Designing a nanobody against a helix-turn-helix DNA binding domain protein

A single tryptophan stands out in our target, a helix-turn-helix DNA binding domain protein. It sits on a helix, and its broad, flat ring system makes it the largest side chain in the sequence.

The target is: MPTMTAVATNSPLPTHAKKLTAGQVAELFGVRVETVRRWADAGKIPCTRTLGGDRRFDPAMVQRILHEAAAA

Our binder, a nanobody, starts as: EVQLVESGGGLVQPGGSLTLSCAASGSTDSINVMAWYRQAPGKKRELVAGILLNGTTKYADSVKGRFTISRDNAKNSVYLQMNSLRAEDTAVYYCAVIDVGETRPNHWGQGTLVTVSS

Residues are numbered sequentially along each chain, not by an antibody scheme, and the nanobody's three binding loops are CDR1, CDR2 and CDR3. Every structure and binding change here is computed, and none has been measured. Each variant is made from the best design so far, the template, and compared with it.

In a word or two, what is the predicted binding consequence of L52M in CDR2 with T103K in CDR3? Result: None. One mutation swaps a branched hydrophobic side chain for a flexible one, and the other adds a positive charge. Neither the starting design nor the variant can be placed reliably on the target, so we have no contacts to compare. The starting design remains the template.

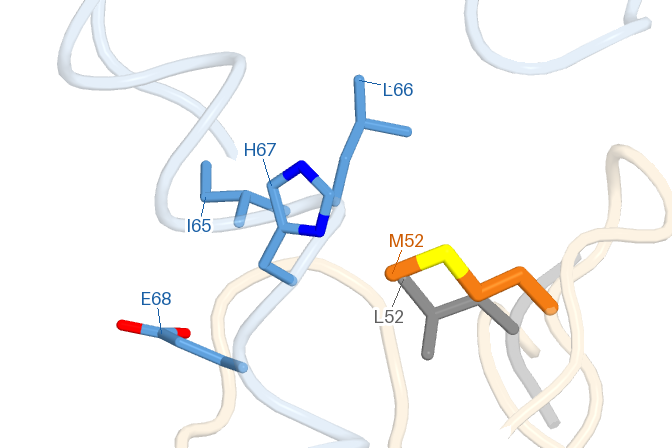
L52M is shown with the old side chain in gray, the new one in orange, and target residues Ile65, Leu66, His67 and Glu68 in blue. In every panel, a dashed line is a polar contact in that particular model; the discussion ignores those that don't recur across predictions.

What's the likely effect of N32Y in CDR1 with I98M in CDR3? Result: A predicted gain in binding. The nanobody now takes up a definite position. Its Tyr32 hydrogen-bonds to the backbone of target Phe29 and rests against Phe29, Trp39 and Ala69, while its Met98 lies against target Ala69 and Ala72. An aromatic ring and a pliable nonpolar chain plausibly suit this hydrophobic surface, though we cannot divide the credit. Both mutations enter the template.

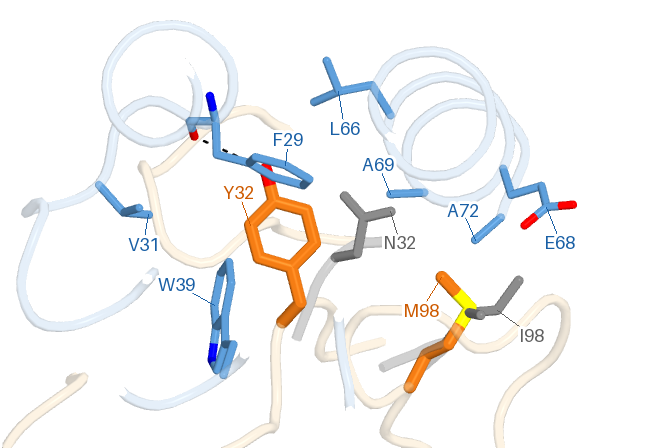
N32Y and I98M are shown with target residues including Phe29, Trp39, Ala69 and Ala72.

Does D29Y in CDR1 with V100L in CDR3 damage binding to the target? Result: It does; predicted binding suffers. In the template, the backbone of Asp29 hydrogen-bonds to target Trp39, and Val100 nestles among target Phe29, Trp39, Lys44 and Ile45. The variant has no dependable placement. Leucine may fit that niche poorly, or the bulky tyrosine may disturb CDR1.

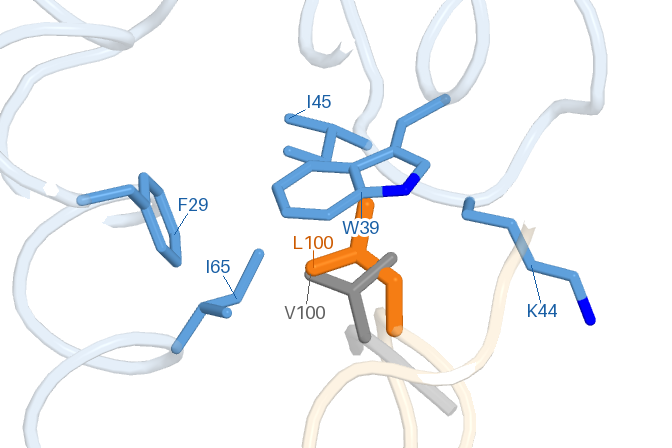
V100L is overlaid on the template's pose, with target Phe29, Trp39, Lys44 and Ile45.

How would you sum up the predicted effect on binding of Y32R in CDR1 with L53I in CDR2? Result: Decline. Arginine puts a charge where Tyr32 meets the target's aromatic rings, and isoleucine reshapes a side chain that touches target Val31 and Trp39. The binding position becomes uncertain, and either mutation could be responsible.

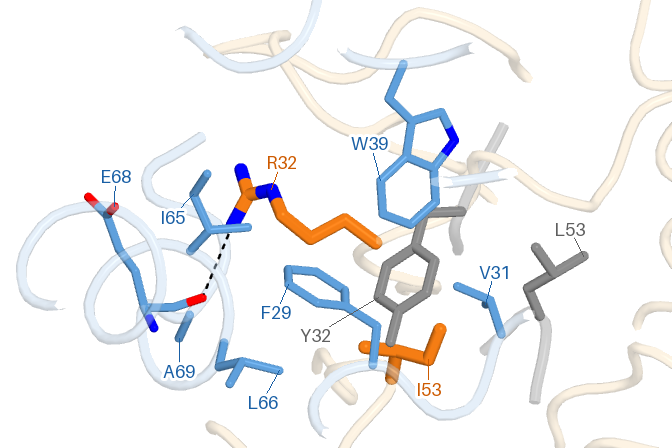
Y32R and L53I appear with target Phe29, Val31, Trp39 and Ala69.

What should we expect from S30F in CDR1 with D99R in CDR3? Result: A loss in predicted binding. The template's Ser30 touches target Lys44, and its Asp99 forms a salt bridge with the same lysine. Arginine would turn that attraction into repulsion, a reasonable suspect, although the variant yields no trustworthy structure to check.

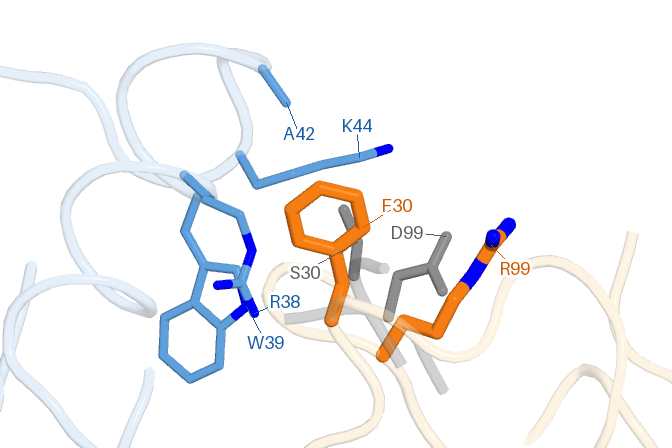
S30F and D99R are drawn with target Arg38, Trp39, Ala42 and Lys44.

Is binding harmed by L52Y in CDR2 with T103S in CDR3? Result: It is; modelled binding weakens. The template's Leu52 just grazes target Ala69, and its Thr103 leans on target Glu68. Enlarging the first and trimming the second leaves the complex poorly defined, which these modest contacts do not readily explain.

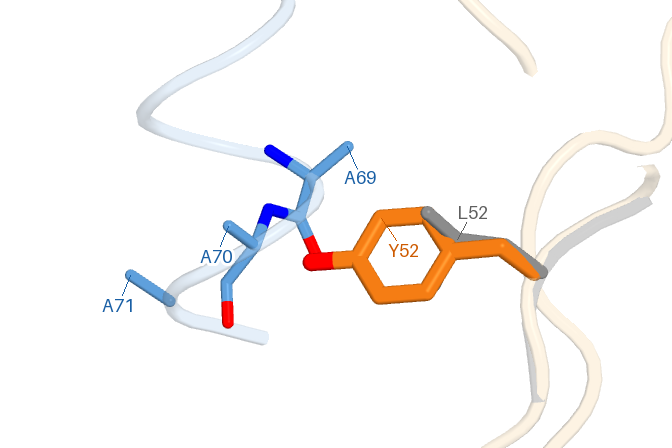
L52Y is overlaid on the template's pose, with target Ala69, Ala70 and Ala71.

Briefly, what is the computed binding consequence of V33I in CDR1? Result: Decline. Binder Val33 sits against target Ala69, and with just one more carbon the nanobody no longer docks convincingly. Isoleucine's branched shape may be awkward here, but the contacts do not reveal the cause.

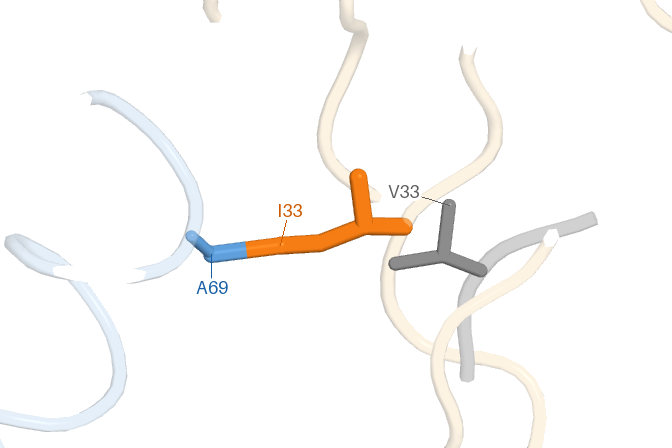
V33I is shown beside target Ala69.

What's the likely effect of D29I with Y32K, both in CDR1? Result: A large loss in predicted binding. The template's Asp29 bonds to target Trp39 through its backbone, which isoleucine could in principle still do. Lysine, however, is a poor substitute for the ring of Tyr32 against target Phe29 and Trp39. That may be the greater cost, but the variant's placement is too uncertain to tell.

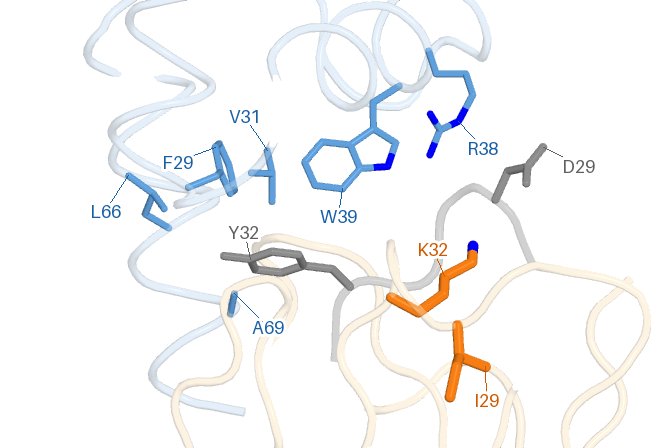
D29I and Y32K are overlaid on the template's pose, with target Phe29, Arg38, Trp39 and Ala69.

Does S30D with Y32A, both in CDR1, damage binding? Result: It does; predicted binding falls. Aspartate at binder position 30 might attract the neighbouring target Lys44, while alanine at 32 removes both the tyrosine's ring and its hydrogen-bonding hydroxyl. No clear docking position emerges, so any attraction seems insufficient to compensate.

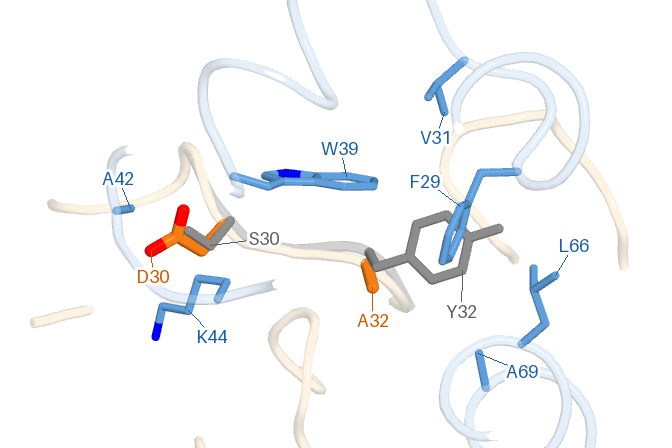
S30D and Y32A are overlaid on the template's pose, with target Phe29, Trp39, Lys44 and Ala69.

In a word or two, what is predicted for binding with Y32M and V33F in CDR1? Result: Decline. Methionine stays nonpolar but cannot make the tyrosine's hydrogen bond to target Phe29, and phenylalanine brings a rigid ring where valine meets target Ala69. Crowding is possible, though we lack a reliable complex to confirm it.

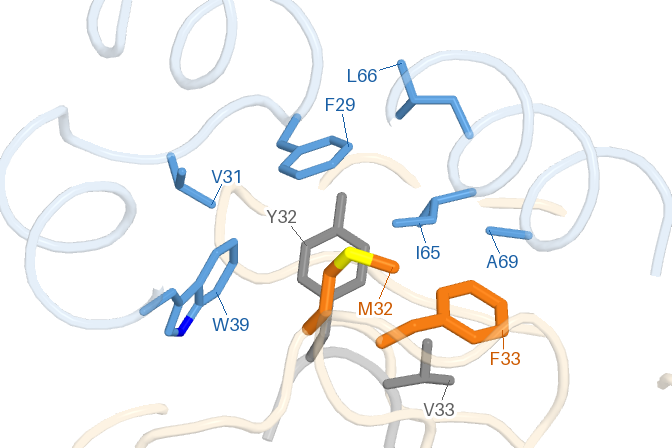
Y32M and V33F appear with target Phe29, Trp39, Leu66 and Ala69.

What is S30G in CDR1 likely to do? Result: No real change in predicted binding. Serine's contact with target Lys44 gives way to glycine's faint brush with Trp39 and Lys44, suggesting that the serine side chain contributes little. The template still carries only N32Y and I98M.

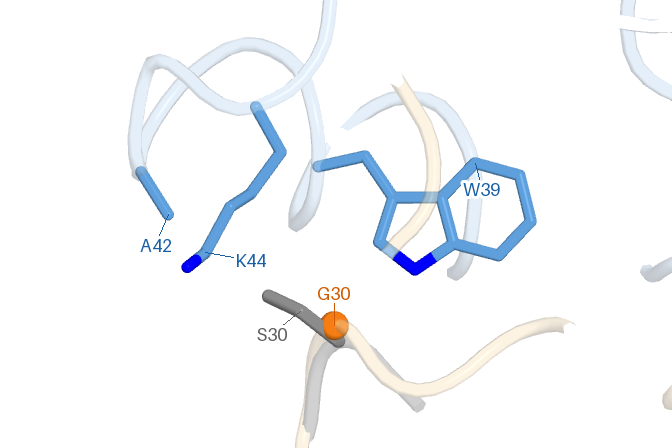
S30G is drawn with target Trp39, Ala42 and Lys44.

Is binding harmed by S30F in CDR1 with K58R in CDR2? Result: It isn't; predicted binding improves. Where serine reaches only target Lys44, Phe30 covers Trp39, Ala42 and Lys44, a patch whose ring, methyl group and hydrocarbon stem should suit it. Binder Lys58 bonds to the backbone of target Ala70 and touches Ala72, whereas Arg58 bonds to the backbones of Ala70 and Ala71 and touches Ala71.

Elsewhere, binder Leu47 picks up target Ala72. The binder also gives up the contact of Leu53 with target Trp39, the hydrogen bond of Asn54 to target Phe29, and the salt bridge of Asp99. That bridge therefore looks dispensable, and the earlier decline with S30F more probably reflects its partner, D99R. Both S30F and K58R join the template, their separate shares unknown.

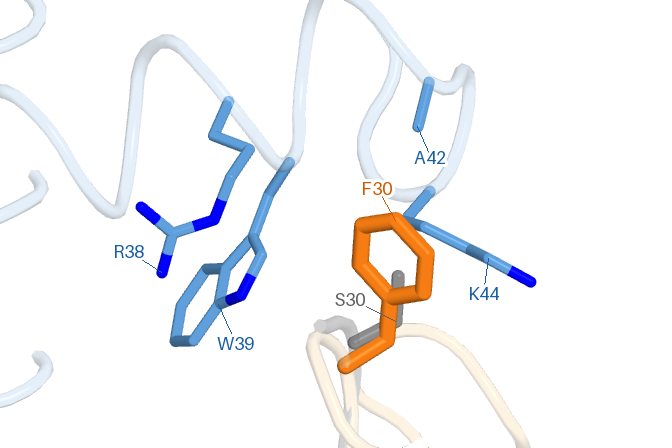
S30F is shown with target Arg38, Trp39, Ala42 and Lys44.

How would you sum up the predicted effect on binding of L53G in CDR2? Result: Large improvement. Leucine rests on target Val31, while glycine only skims target Phe29 and Gly30. The new contacts come from nearby binder residues: Leu52 settles against target Ala69 and Ala70, and Arg58 adds a bond to the backbone of Ala72, although Leu47 loses that alanine. Removing bulk, or freeing the backbone, may let the whole loop seat better. Gly53 is carried forward.

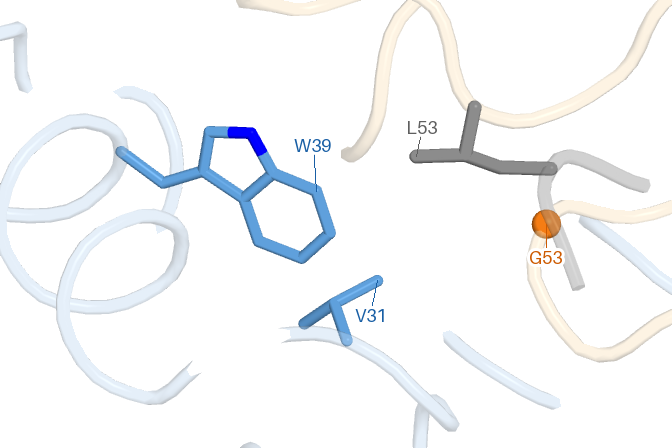
L53G appears with target Val31 and Trp39.

What should we expect from G101L with T103I, both in CDR3? Result: A large loss in predicted binding. Binder Leu101 presses on target Lys44 and Ile65, which glycine hardly reaches. Ile103 gives up threonine's contact with target Glu68 and merely grazes Ala72. Added hydrophobic contact is thus no guarantee of a gain, and the loop may need glycine's flexibility or threonine's polarity. Neither mutation is kept.

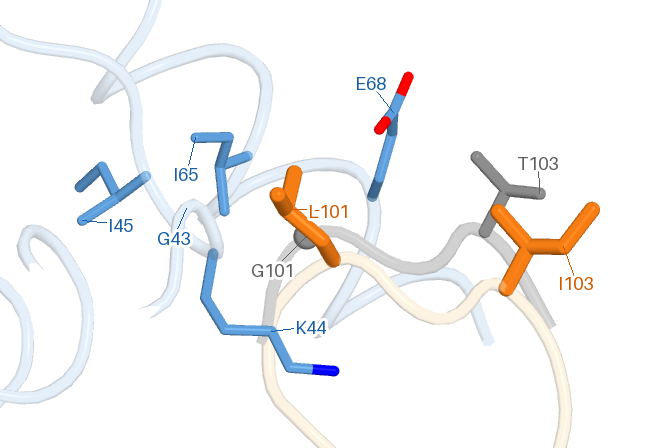
G101L and T103I are drawn with target Lys44, Ile45, Ile65 and Glu68.

Does V33R in CDR1 with R58K in CDR2 damage binding? Result: It doesn't; modelled binding improves. In place of valine's contact with target Ala69, Arg33 hydrogen-bonds to the backbones of Ala69 and Ala72 and lies along Ala72. The carboxyl end of a helix exposes carbonyl oxygens, which plausibly welcome a long, positively charged donor.

The restored Lys58 bonds only to target Ala71, but binder Asn54 gains hydrogen bonds to the backbones of target Leu28 and Phe29. Both mutations pass into the template, and the gain belongs to the pair.

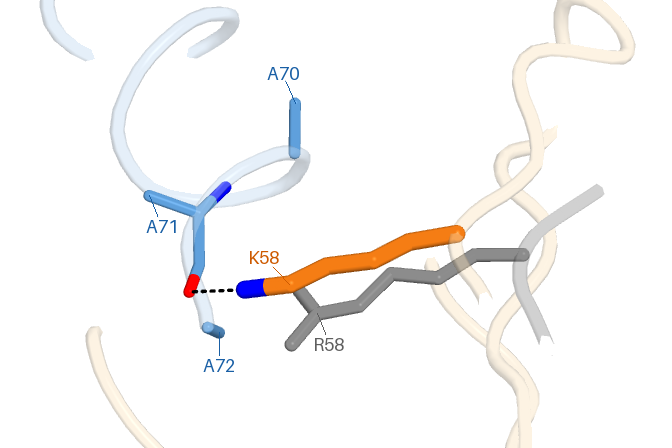
R58K is shown with target Ala70, Ala71 and Ala72.

Briefly, what is the computed binding consequence of Y32L in CDR1? Result: None. Leucine keeps contact with target Phe29 and Ala69 but loses the tyrosine's hydrogen bond and its reach to Trp39 and Leu66. Binder Asp29 and Lys58 gain contacts with target Arg38 and Ala71 respectively, while binder Val100 leaves Phe29. In this template, then, neither ring nor hydroxyl seems essential at position 32. Remember that every earlier replacement of Tyr32 comes with a second mutation. The template keeps its tyrosine.

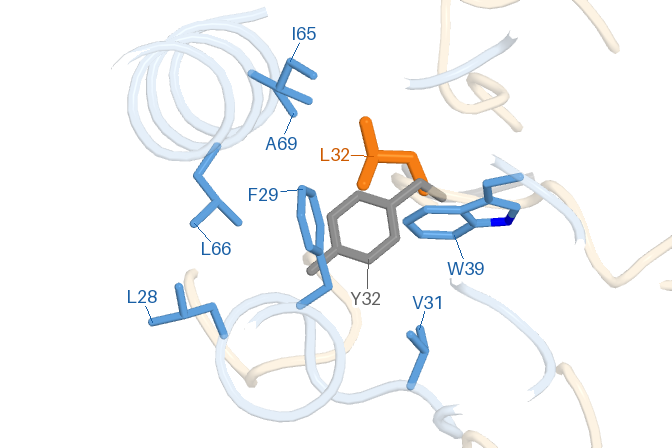
Y32L appears with target Phe29, Trp39, Leu66 and Ala69.

What's the likely effect of F30H with R33Y, both in CDR1? Result: A large loss in predicted binding. Binder His30 touches the same target residues as phenylalanine but is more polar. Tyr33 holds on to target Ala72 but lacks arginine's bond to Ala69. Binder Asn54 also loses its bonds to target Leu28 and Phe29, and the return of the salt bridge from binder Asp99 to target Lys44 does not rescue the variant. Poorer hydrophobic packing and lost hydrogen bonds may both contribute, and the template stands.

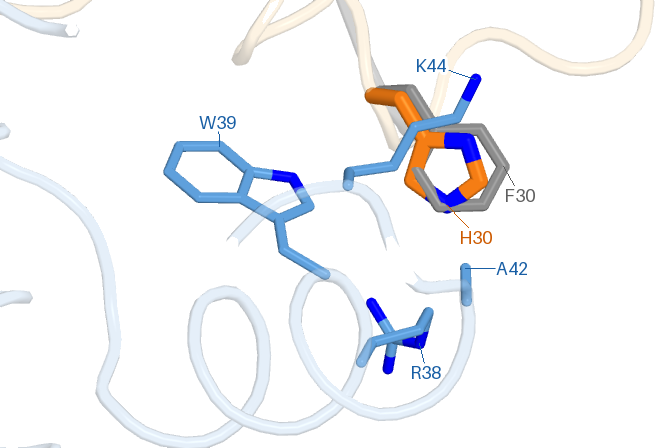
F30H is drawn with target Arg38, Trp39, Ala42 and Lys44.

The best design overall carries S30F, N32Y, V33R, L53G and I98M, with position 58 back at its original lysine. It is predicted to bind far better than the starting nanobody, and its interface is modelled with confidence.

Its sequence is: EVQLVESGGGLVQPGGSLTLSCAASGSTDFIYRMAWYRQAPGKKRELVAGILGNGTTKYADSVKGRFTISRDNAKNSVYLQMNSLRAEDTAVYYCAVMDVGETRPNHWGQGTLVTVSS

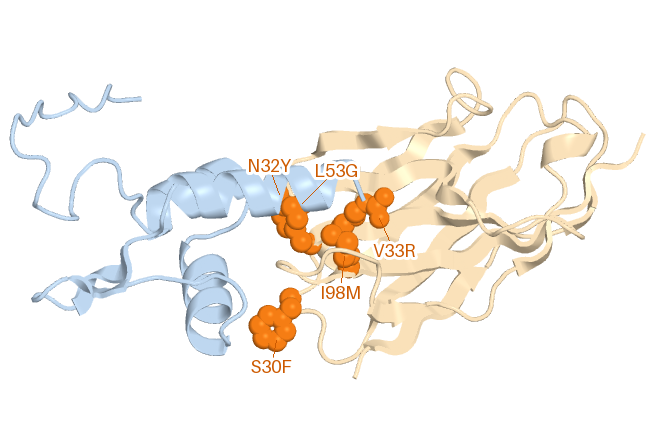
The whole final complex is shown with the target in pale blue, the binder in pale orange, and the side chains that differ from the start as orange spheres.

So what does this target want from a binder? The predictions favor nonpolar cover for the surface around its Trp39 and Phe29, supplied by phenylalanine at binder position 30, tyrosine or leucine at 32, and valine at 100. At the alanine-rich end of the target's last helix, they favor packing from binder Leu52 and Met98, with long, positive side chains at 33 and 58 bonding to the target's backbone. Binder Asn54 and the backbone of Asp29 add further hydrogen bonds. Glycine at 53 is the clearest single gain, apparently because it lets its neighbours fit.

The predictions disfavor isoleucine at binder position 33. With less certainty, because these mutations come in pairs, they also disfavor a charged or tiny residue at 32, an aromatic ring at 33, a positive charge at 99 near target Lys44, and larger hydrophobic side chains at 100, 101 and 103.